# Side-chain replacements in an antibody Fv modelled against Cathepsin L.1

The binder covered a patch of Cathepsin L.1 formed by a short helical stretch and the loops around it, where aromatic side chains lay among polar and charged ones. Every structure and binding outcome described here came from prediction, and none from measurement.

Target sequence: MSIRNKYRFLVAILFFDFLFSDGQCRYNPGNIGAKCTGYVDVNQGDEDALKEAVATIGPVSVAIDAFSPSFQFYDSGVYDEPECSSTFLTHGVLAVGYGTENGQDYWLVKNSWGLGWGENGYIRMSRNKSNQCGIATKASYPLV

Starting Fv: VH: EVKLQESGGGLVQPGGSLKLSCATSGFTFISYSMYWVRQTPEKRLEWVAYINGGGNYKYYPDTVKGRFTISRDNAKNTLYLQMSRLKSEDTAMYYCARLDGGISLDYWGQGTTVTVSS VL: DIVLTQSPSSLSASLGDTITITCHASQNIRKKISWYQQKPGNIPKLLIYKADFLETGVPSRFSGSGSGTGFTLTISSLQPEDIATYYCQQVKPPQVTFGGGTKLEIK

Predicted structure:
Amino acid sequence: MSIRNKYRFLVAILFFDFLFSDGQCRYNPGNIGAKCTGYVDVNQGDEDALKEAVATIGPVSVAIDAFSPSFQFYDSGVYDEPECSSTFLTHGVLAVGYGTENGQDYWLVKNSWGLGWGENGYIRMSRNKSNQCGIATKASYPLV
Amino acid sequence: EVKLQESGGGLVQPGGSLKLSCATSGFTFISYSMYWVRQTPEKRLEWVAYINGGGNYKYYPDTVKGRFTISRDNAKNTLYLQMSRLKSEDTAMYYCARLDGGISLDYWGQGTTVTVSS
Amino acid sequence: DIVLTQSPSSLSASLGDTITITCHASQNIRKKISWYQQKPGNIPKLLIYKADFLETGVPSRFSGSGSGTGFTLTISSLQPEDIATYYCQQVKPPQVTFGGGTKLEIK
């Protein structure tokens, strides 16, 4: 695992990679030496619980339904896709923040499809719209 | 390392059929939409088919709609293009390509040549 | 359909020159344009996406600019390995269309 000066910024990205590797290695050199000892699951479908986790812990691993062409071709704005599933999840991403624009609540989500996709690699997804695309269905973060 | 490899091209008479394959490796195939793109003898690049990661959304330009069918086998990490009722204007190098960022085709295969001539 | 018009269709330049290639879209496409390099006998290779973002591994002498309907690819300090045909490309989902190409020769 490469170790760089911006490891705090990269912890969220490595969080994804860690979920797909064996039981965690360390939390890297410098001040990084803690092992992942487990995970905390956010209550299924509970967007208020997910908001609290993002606010207090930081980035949270989430799964979403990303099969719609509207997600694949997302460019900008608050994503609102009523046809996506809240239970059939196809893609893992990172919920890194939240906000409101023009009365529409959103999740700030970091995607893994490069800086050219969406808003510089991010998507703003509808929040508080009945767990749209399943963003709160299978959310978790590691215990460090 | 991302790898795409097309196969199944060849010489075909007008009205004939071919099935192209694109074997993929080095990435999570089901997470990506895929394209077939062709390059004509005049060096023009043209899209001919789109498929999403799940395989449940498929689109074609009018020039091939009804004649070409895109499909994918996510268990085999393979993309397909079934071509039917081929015409001389279908003569081209056929590439599979990965859609990245909803804007660009970041990885292309080496291509397979289809020649439609009598 | 969105038409991309590239200009010039061919270009001859000297080593070390700075050259520009333009691409005009028939409709506003914001910054949703990509640039590809196809060297003789090779497959197309992505250089630039979203008008001005450089793909990993592409030399910094390549740059892109523009928004709306007018876009430019600039190659500074032209090198022998830059001999290629260059294509612009846009997406109007699910359509992907390409410009006619610009063939670059070095003299």

Binder residues are marked HC (heavy chain) or LC (light chain), and unmarked residues belong to the target. Numbering is sequential along each chain rather than by an antibody scheme. Each variant was built on and compared with the current lead, initially the starting Fv.

## 1. HC G102W

HC G102W, in CDR-H3, was predicted to diminish binding. The glycine had grazed Q72, F73 and W117, whereas the tryptophan variant could not be placed reliably. The bulky indole may have lacked room, or the loop may have needed glycine's flexibility.

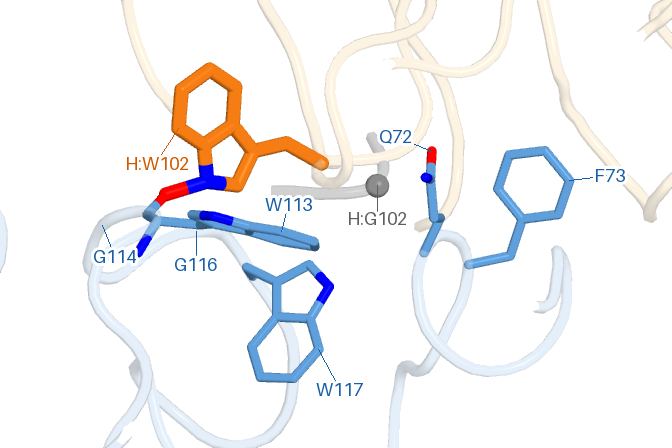
HC G102W near Q72, F73, W113 and W117, with the old side chain gray, the new one orange and target residues blue. Dashes in these pictures mark polar contacts in a single prediction; the discussion ignores those that don't recur across predictions.

## 2. HC G53D and LC Y49V

Combining HC G53D with LC Y49V gave a far poorer predicted binder. The CDR-H2 glycine had brushed F67, and the framework tyrosine had rested against G116. No dependable pose emerged. Either a charge beside a phenyl ring or the loss of tyrosine's flat face could have been responsible.

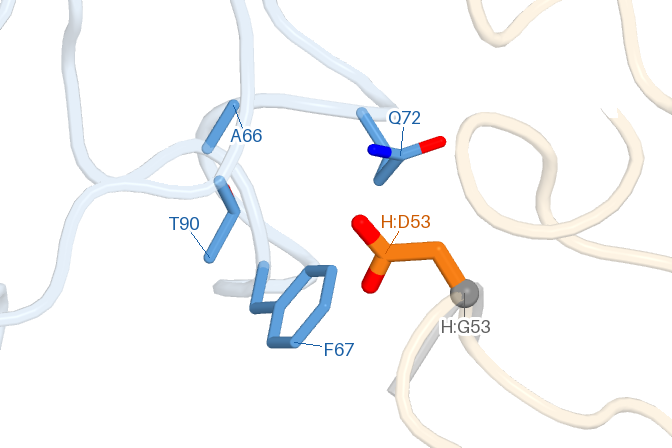
HC G53D, laid onto the earlier design's pose, with A66, F67, Q72 and T90.

## 3. HC Y32P

HC Y32P, in CDR-H1, left predicted binding essentially unchanged and was not retained. The tyrosine had lain against W113, while proline made no lasting contact. The pose moved, and HC S33 lost its hydrogen bond to Q72, suggesting that neither interaction was essential.

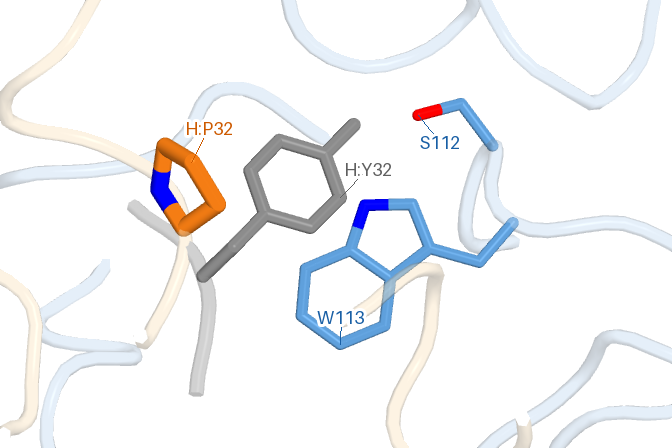
HC Y32P with S112 and W113.

## 4. HC Y35N, L99G and G101Y

Together, HC Y35N, L99G and G101Y were predicted to diminish binding. HC L99 had packed against F73, which HC Y35 touched lightly, and HC G101 had skirted W113, G116 and W117. The new binding mode was uncertain. Stripping cover from F73 and crowding CDR-H3 were both plausible causes.

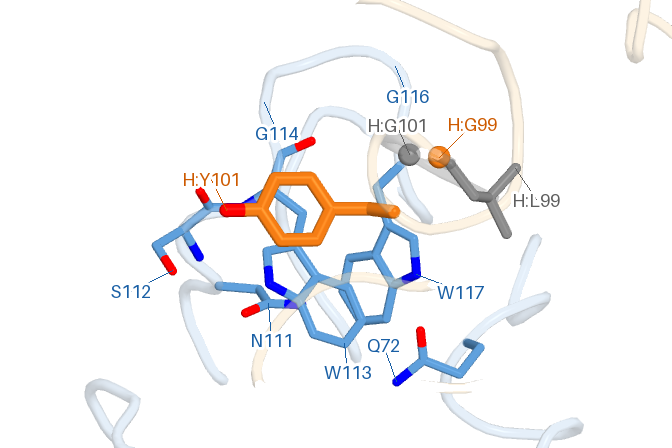
HC G101Y and L99G, laid onto the earlier design's pose, with Q72, W113, G116 and W117.

## 5. HC Y59K and G102N

The variant carrying HC Y59K and G102N was a poorer predicted binder. HC Y59, in CDR-H2, had made glancing contact with P69, and HC G102 with Q72, F73 and W117. No convincing complex was obtained. Asparagine is much smaller than tryptophan, so HC 102 perhaps tolerated little beyond glycine, although the lysine may have contributed.

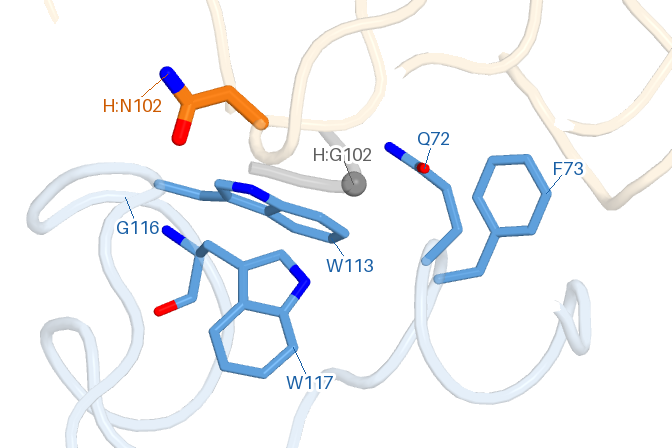
HC G102N with Q72, F73, W113 and W117.

## 6. HC S33T, Y50E and G102L

HC S33T, Y50E and G102L were jointly predicted to diminish binding sharply. The serine had hydrogen-bonded to Q72, the tyrosine had covered F73, and the glycine had lain close to both. The variant's placement was unresolved. Threonine kept a hydroxyl, but glutamate seemed a poor partner for F73, and leucine again added bulk at HC 102.

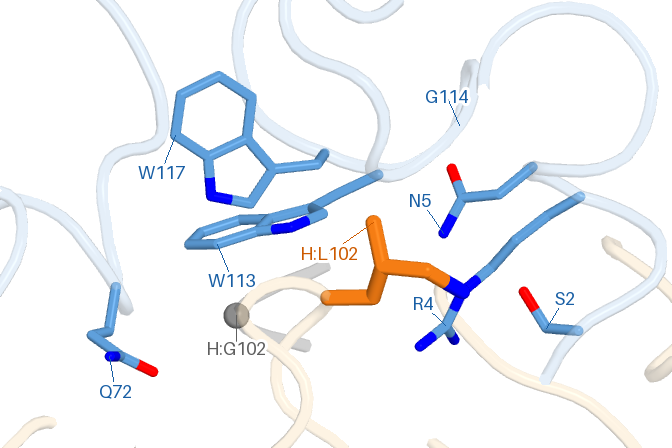
HC G102L with R4, Q72, W113 and W117.

## 7. HC G54M

HC G54M alone produced a poorer predicted binder. This CDR-H2 glycine had only brushed F67, and the variant lacked a trustworthy pose. Although methionine often packs well on aromatic rings, the loop may have required a backbone conformation that glycine adopts more easily.

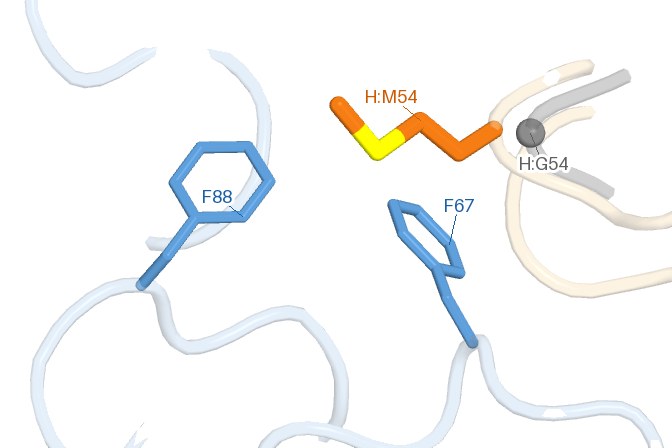
HC G54M with F67 and F88.

## 8. HC G53P and I103N

The pairing of HC G53P and I103N was predicted to boost binding and became the current lead. Where glycine had grazed F67, proline packed against F67 and Q72. In CDR-H3, isoleucine's faint contact with G116 gave way to an equally faint one between asparagine and F73.

The pose shifted, adding hydrogen bonds from the HC S33 backbone to Q72 and from LC K50 to the G116 backbone. Proline may have stiffened CDR-H2 while offering F67 a nonpolar ring, but neither replacement was tested alone.

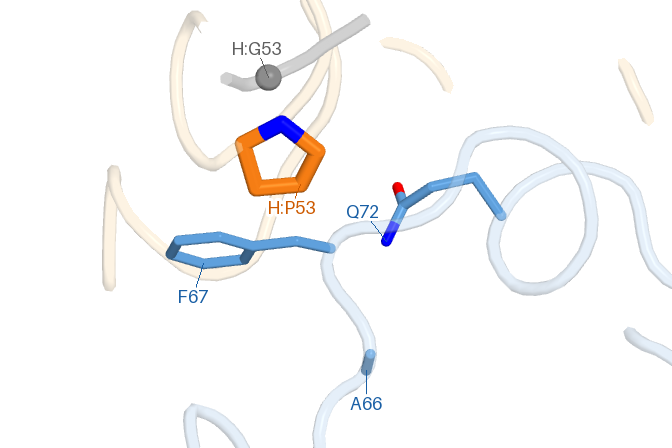
HC G53P with A66, F67 and Q72.

## 9. HC G101I and LC P93I

With HC G101I and LC P93I, the Fv was a much poorer predicted binder. The glycine had lightly touched R8, W113 and G116 through G118, and the CDR-L3 proline had sat against F73. The variant could not be positioned with confidence. A branched side chain may have been too large at either site.

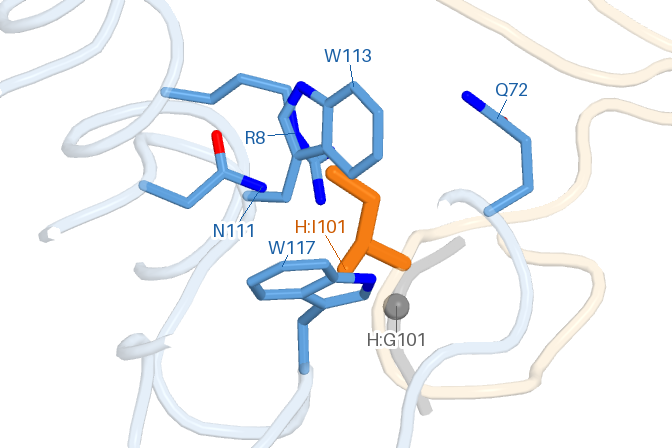
HC G101I, laid onto the earlier design's pose, with R8, Q72, W113 and W117.

## 10. LC K32R and V91G

LC K32R with V91G was predicted to diminish binding. In CDR-L1, arginine preserved lysine's salt bridge with D75 but not its packing there. In CDR-L3, glycine gave up valine's contact with F73. A new hydrogen bond between the backbones of HC G102 and G116 apparently did not compensate.

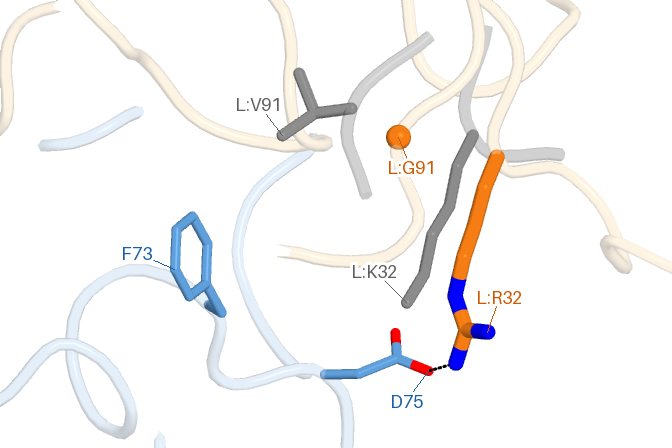
LC K32R and V91G with F73 and D75.

## 11. HC Y50M and R98N

A far poorer predicted binder resulted from HC Y50M and R98N. The CDR-H2 tyrosine had spanned P69 and F73, while the CDR-H3 arginine had sat near the like-charged R8. No reliable pose remained. Any relief of repulsion was probably outweighed by losing the aromatic ring or by altering the base of CDR-H3.

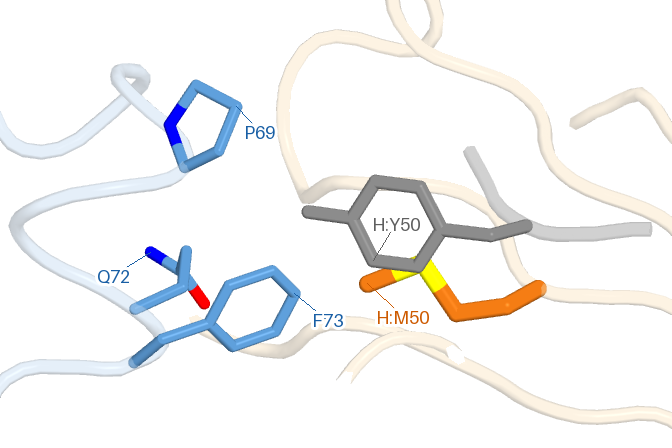
HC Y50M with P69, Q72 and F73.

## 12. LC E55Y

LC E55Y, in CDR-L2, made no appreciable difference to predicted binding and was set aside. Glutamate had formed a salt bridge with R4, whereas tyrosine had no persistent partner. Elsewhere, HC Y35 gained packing against F73. The salt bridge was either dispensable or offset by that gain.

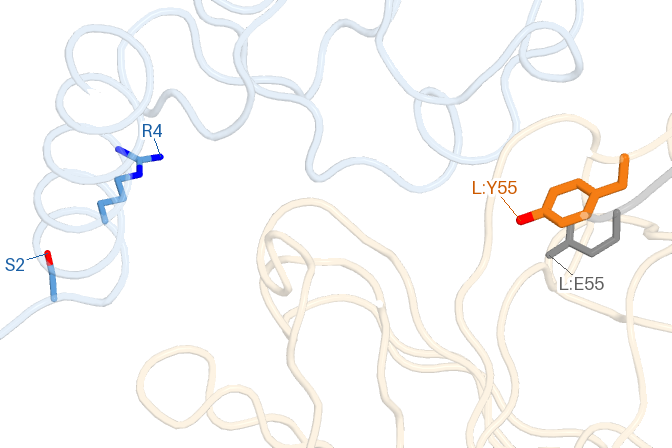
LC E55Y with S2 and R4.

## 13. HC Y57L

By itself, HC Y57L was predicted to diminish binding severely. This CDR-H2 tyrosine had packed against P69, and leucine yielded no credible complex. Aromatic faces stack well on proline rings, so hydrophobicity alone was probably insufficient here.

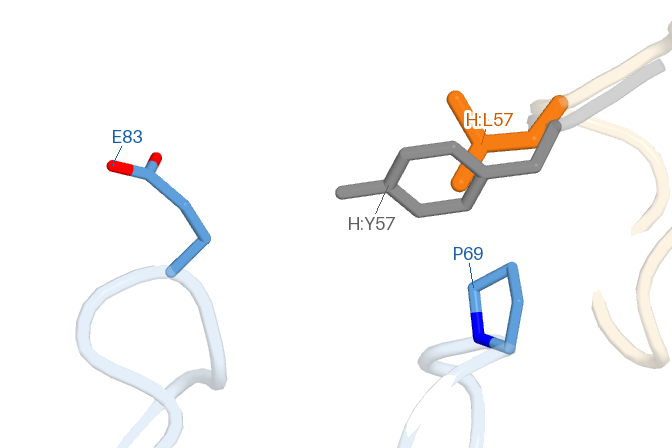
HC Y57L with P69 and E83.

## 14. HC L99I and G101S

HC L99I plus G101S made a poorer predicted binder. Isoleucine maintained leucine's contact with F73. Serine, unlike the loosely touching glycine, hydrogen-bonded to the W113 backbone and packed against W117.

However, the Fv moved. HC Y35 and Y57 gained packing on F73 and S68, respectively, but HC I30 left F67, LC Y49 left G116, and the HC S33 backbone lost its bond to Q72. The local gains may have come at the expense of the wider fit.

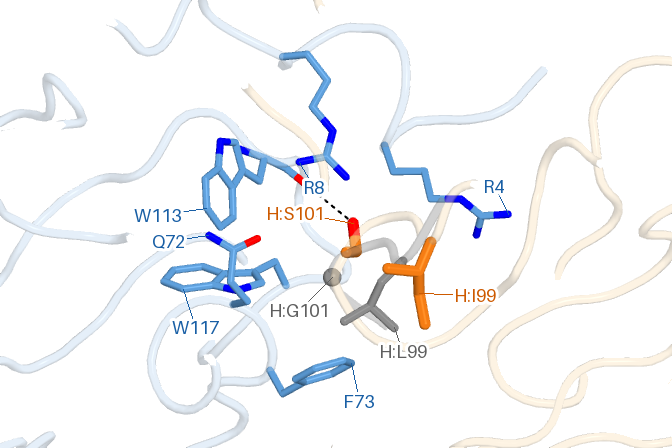
HC G101S and L99I with Q72, F73, W113 and W117.

## 15. HC P53V and LC K32R

The replacements HC P53V and LC K32R were predicted to diminish binding. Valine retained proline's contact with F67 but not with Q72, and arginine again kept the D75 salt bridge without the packing.

In the altered pose, HC Y57 reached S68, and HC L99 and D100 engaged Q72, while HC I30 lost F67 and HC S33 lost its bonds to Q72. Both variants containing LC K32R fared worse, which cast suspicion on arginine without isolating it.

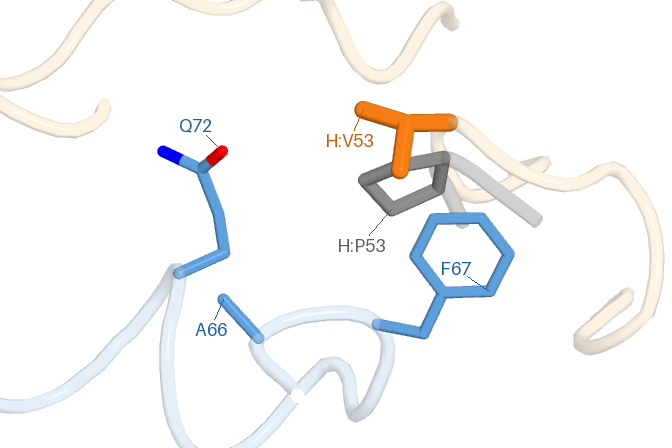
HC P53V with A66, F67 and Q72.

## 16. LC P93G

LC P93G gave a better predicted binder, which became the current lead. Proline had packed against F73, whereas glycine only skimmed it. As the Fv repositioned, HC Y57 gained packing on F67 and S68, and HC Y59 on P69. Contacts of HC I30 with F67, and of HC P53 and the HC S33 backbone with Q72, were lost. A smaller, more flexible CDR-L3 residue may have let the CDR-H2 tyrosines settle closer.

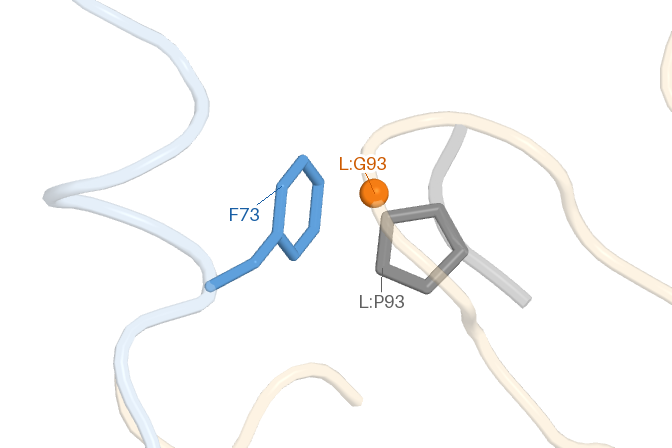
LC P93G with F73.

## 17. HC D100N, HC S104A and LC V91S

HC D100N, HC S104A and LC V91S were collectively predicted to boost binding and were retained. HC 100 kept its backbone hydrogen bond to Q72 while losing its charge, and HC 104 had no stable target contact before or after. Serine at LC 91 touched F73 more lightly than valine had, and LC F53 gained packing against G116.

These contacts did not clearly explain the improvement. They did suggest that close packing by LC 91 was not a strict requirement.

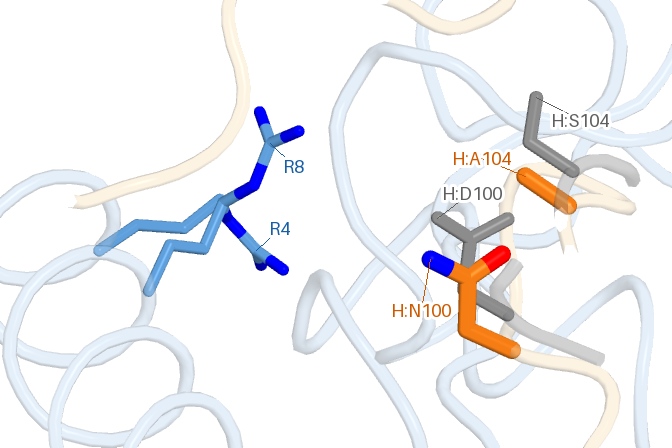
HC D100N and S104A with R4 and R8.

## The final design and the target's preferences

Variant 17 was the best overall and a far better predicted binder than the starting Fv, with a confidently modelled interface. It carried HC G53P, D100N, I103N and S104A, and LC V91S and P93G.

Final sequence: VH: EVKLQESGGGLVQPGGSLKLSCATSGFTFISYSMYWVRQTPEKRLEWVAYINPGGNYKYYPDTVKGRFTISRDNAKNTLYLQMSRLKSEDTAMYYCARLNGGNALDYWGQGTTVTVSS VL: DIVLTQSPSSLSASLGDTITITCHASQNIRKKISWYQQKPGNIPKLLIYKADFLETGVPSRFSGSGSGTGFTLTISSLQPEDIATYYCQQSKGPQVTFGGGTKLEIK

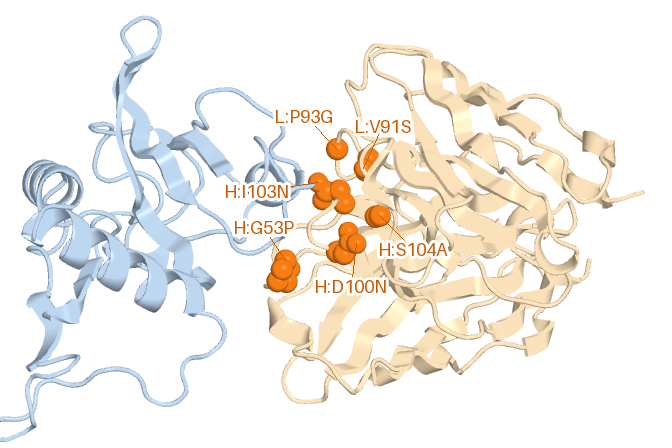
The final complex, with the target pale blue, the binder pale orange and side chains that differ from the start as orange spheres.

The predictions favored aromatic and nonpolar cover over F67 through F73. HC Y50, Y57 and Y59 met P69, HC P53 met F67, and HC Y50, HC L99 and LC P94 surrounded F73. The case for an aromatic ring was strongest at HC 57, where the tyrosine was replaced in isolation.

Neutral polar groups complemented this packing. In the final model, HC N52 hydrogen-bonded to the F67 backbone, and HC N103 and the HC N100 backbone bonded to Q72. Basic side chains suited D75, which formed a salt bridge with LC R30 and packed against LC K32. On the neighboring loop, LC K50 bonded to the G116 and G118 backbones, and LC F53 covered L115 and G116.

The predictions also favored glycine at HC 54, HC 102 and LC 93 and, less certainly, at HC 101. They argued against adding bulk at those positions, removing the ring at HC 57 and, on evidence from combined replacements only, exchanging HC Y50 or substituting arginine for LC K32.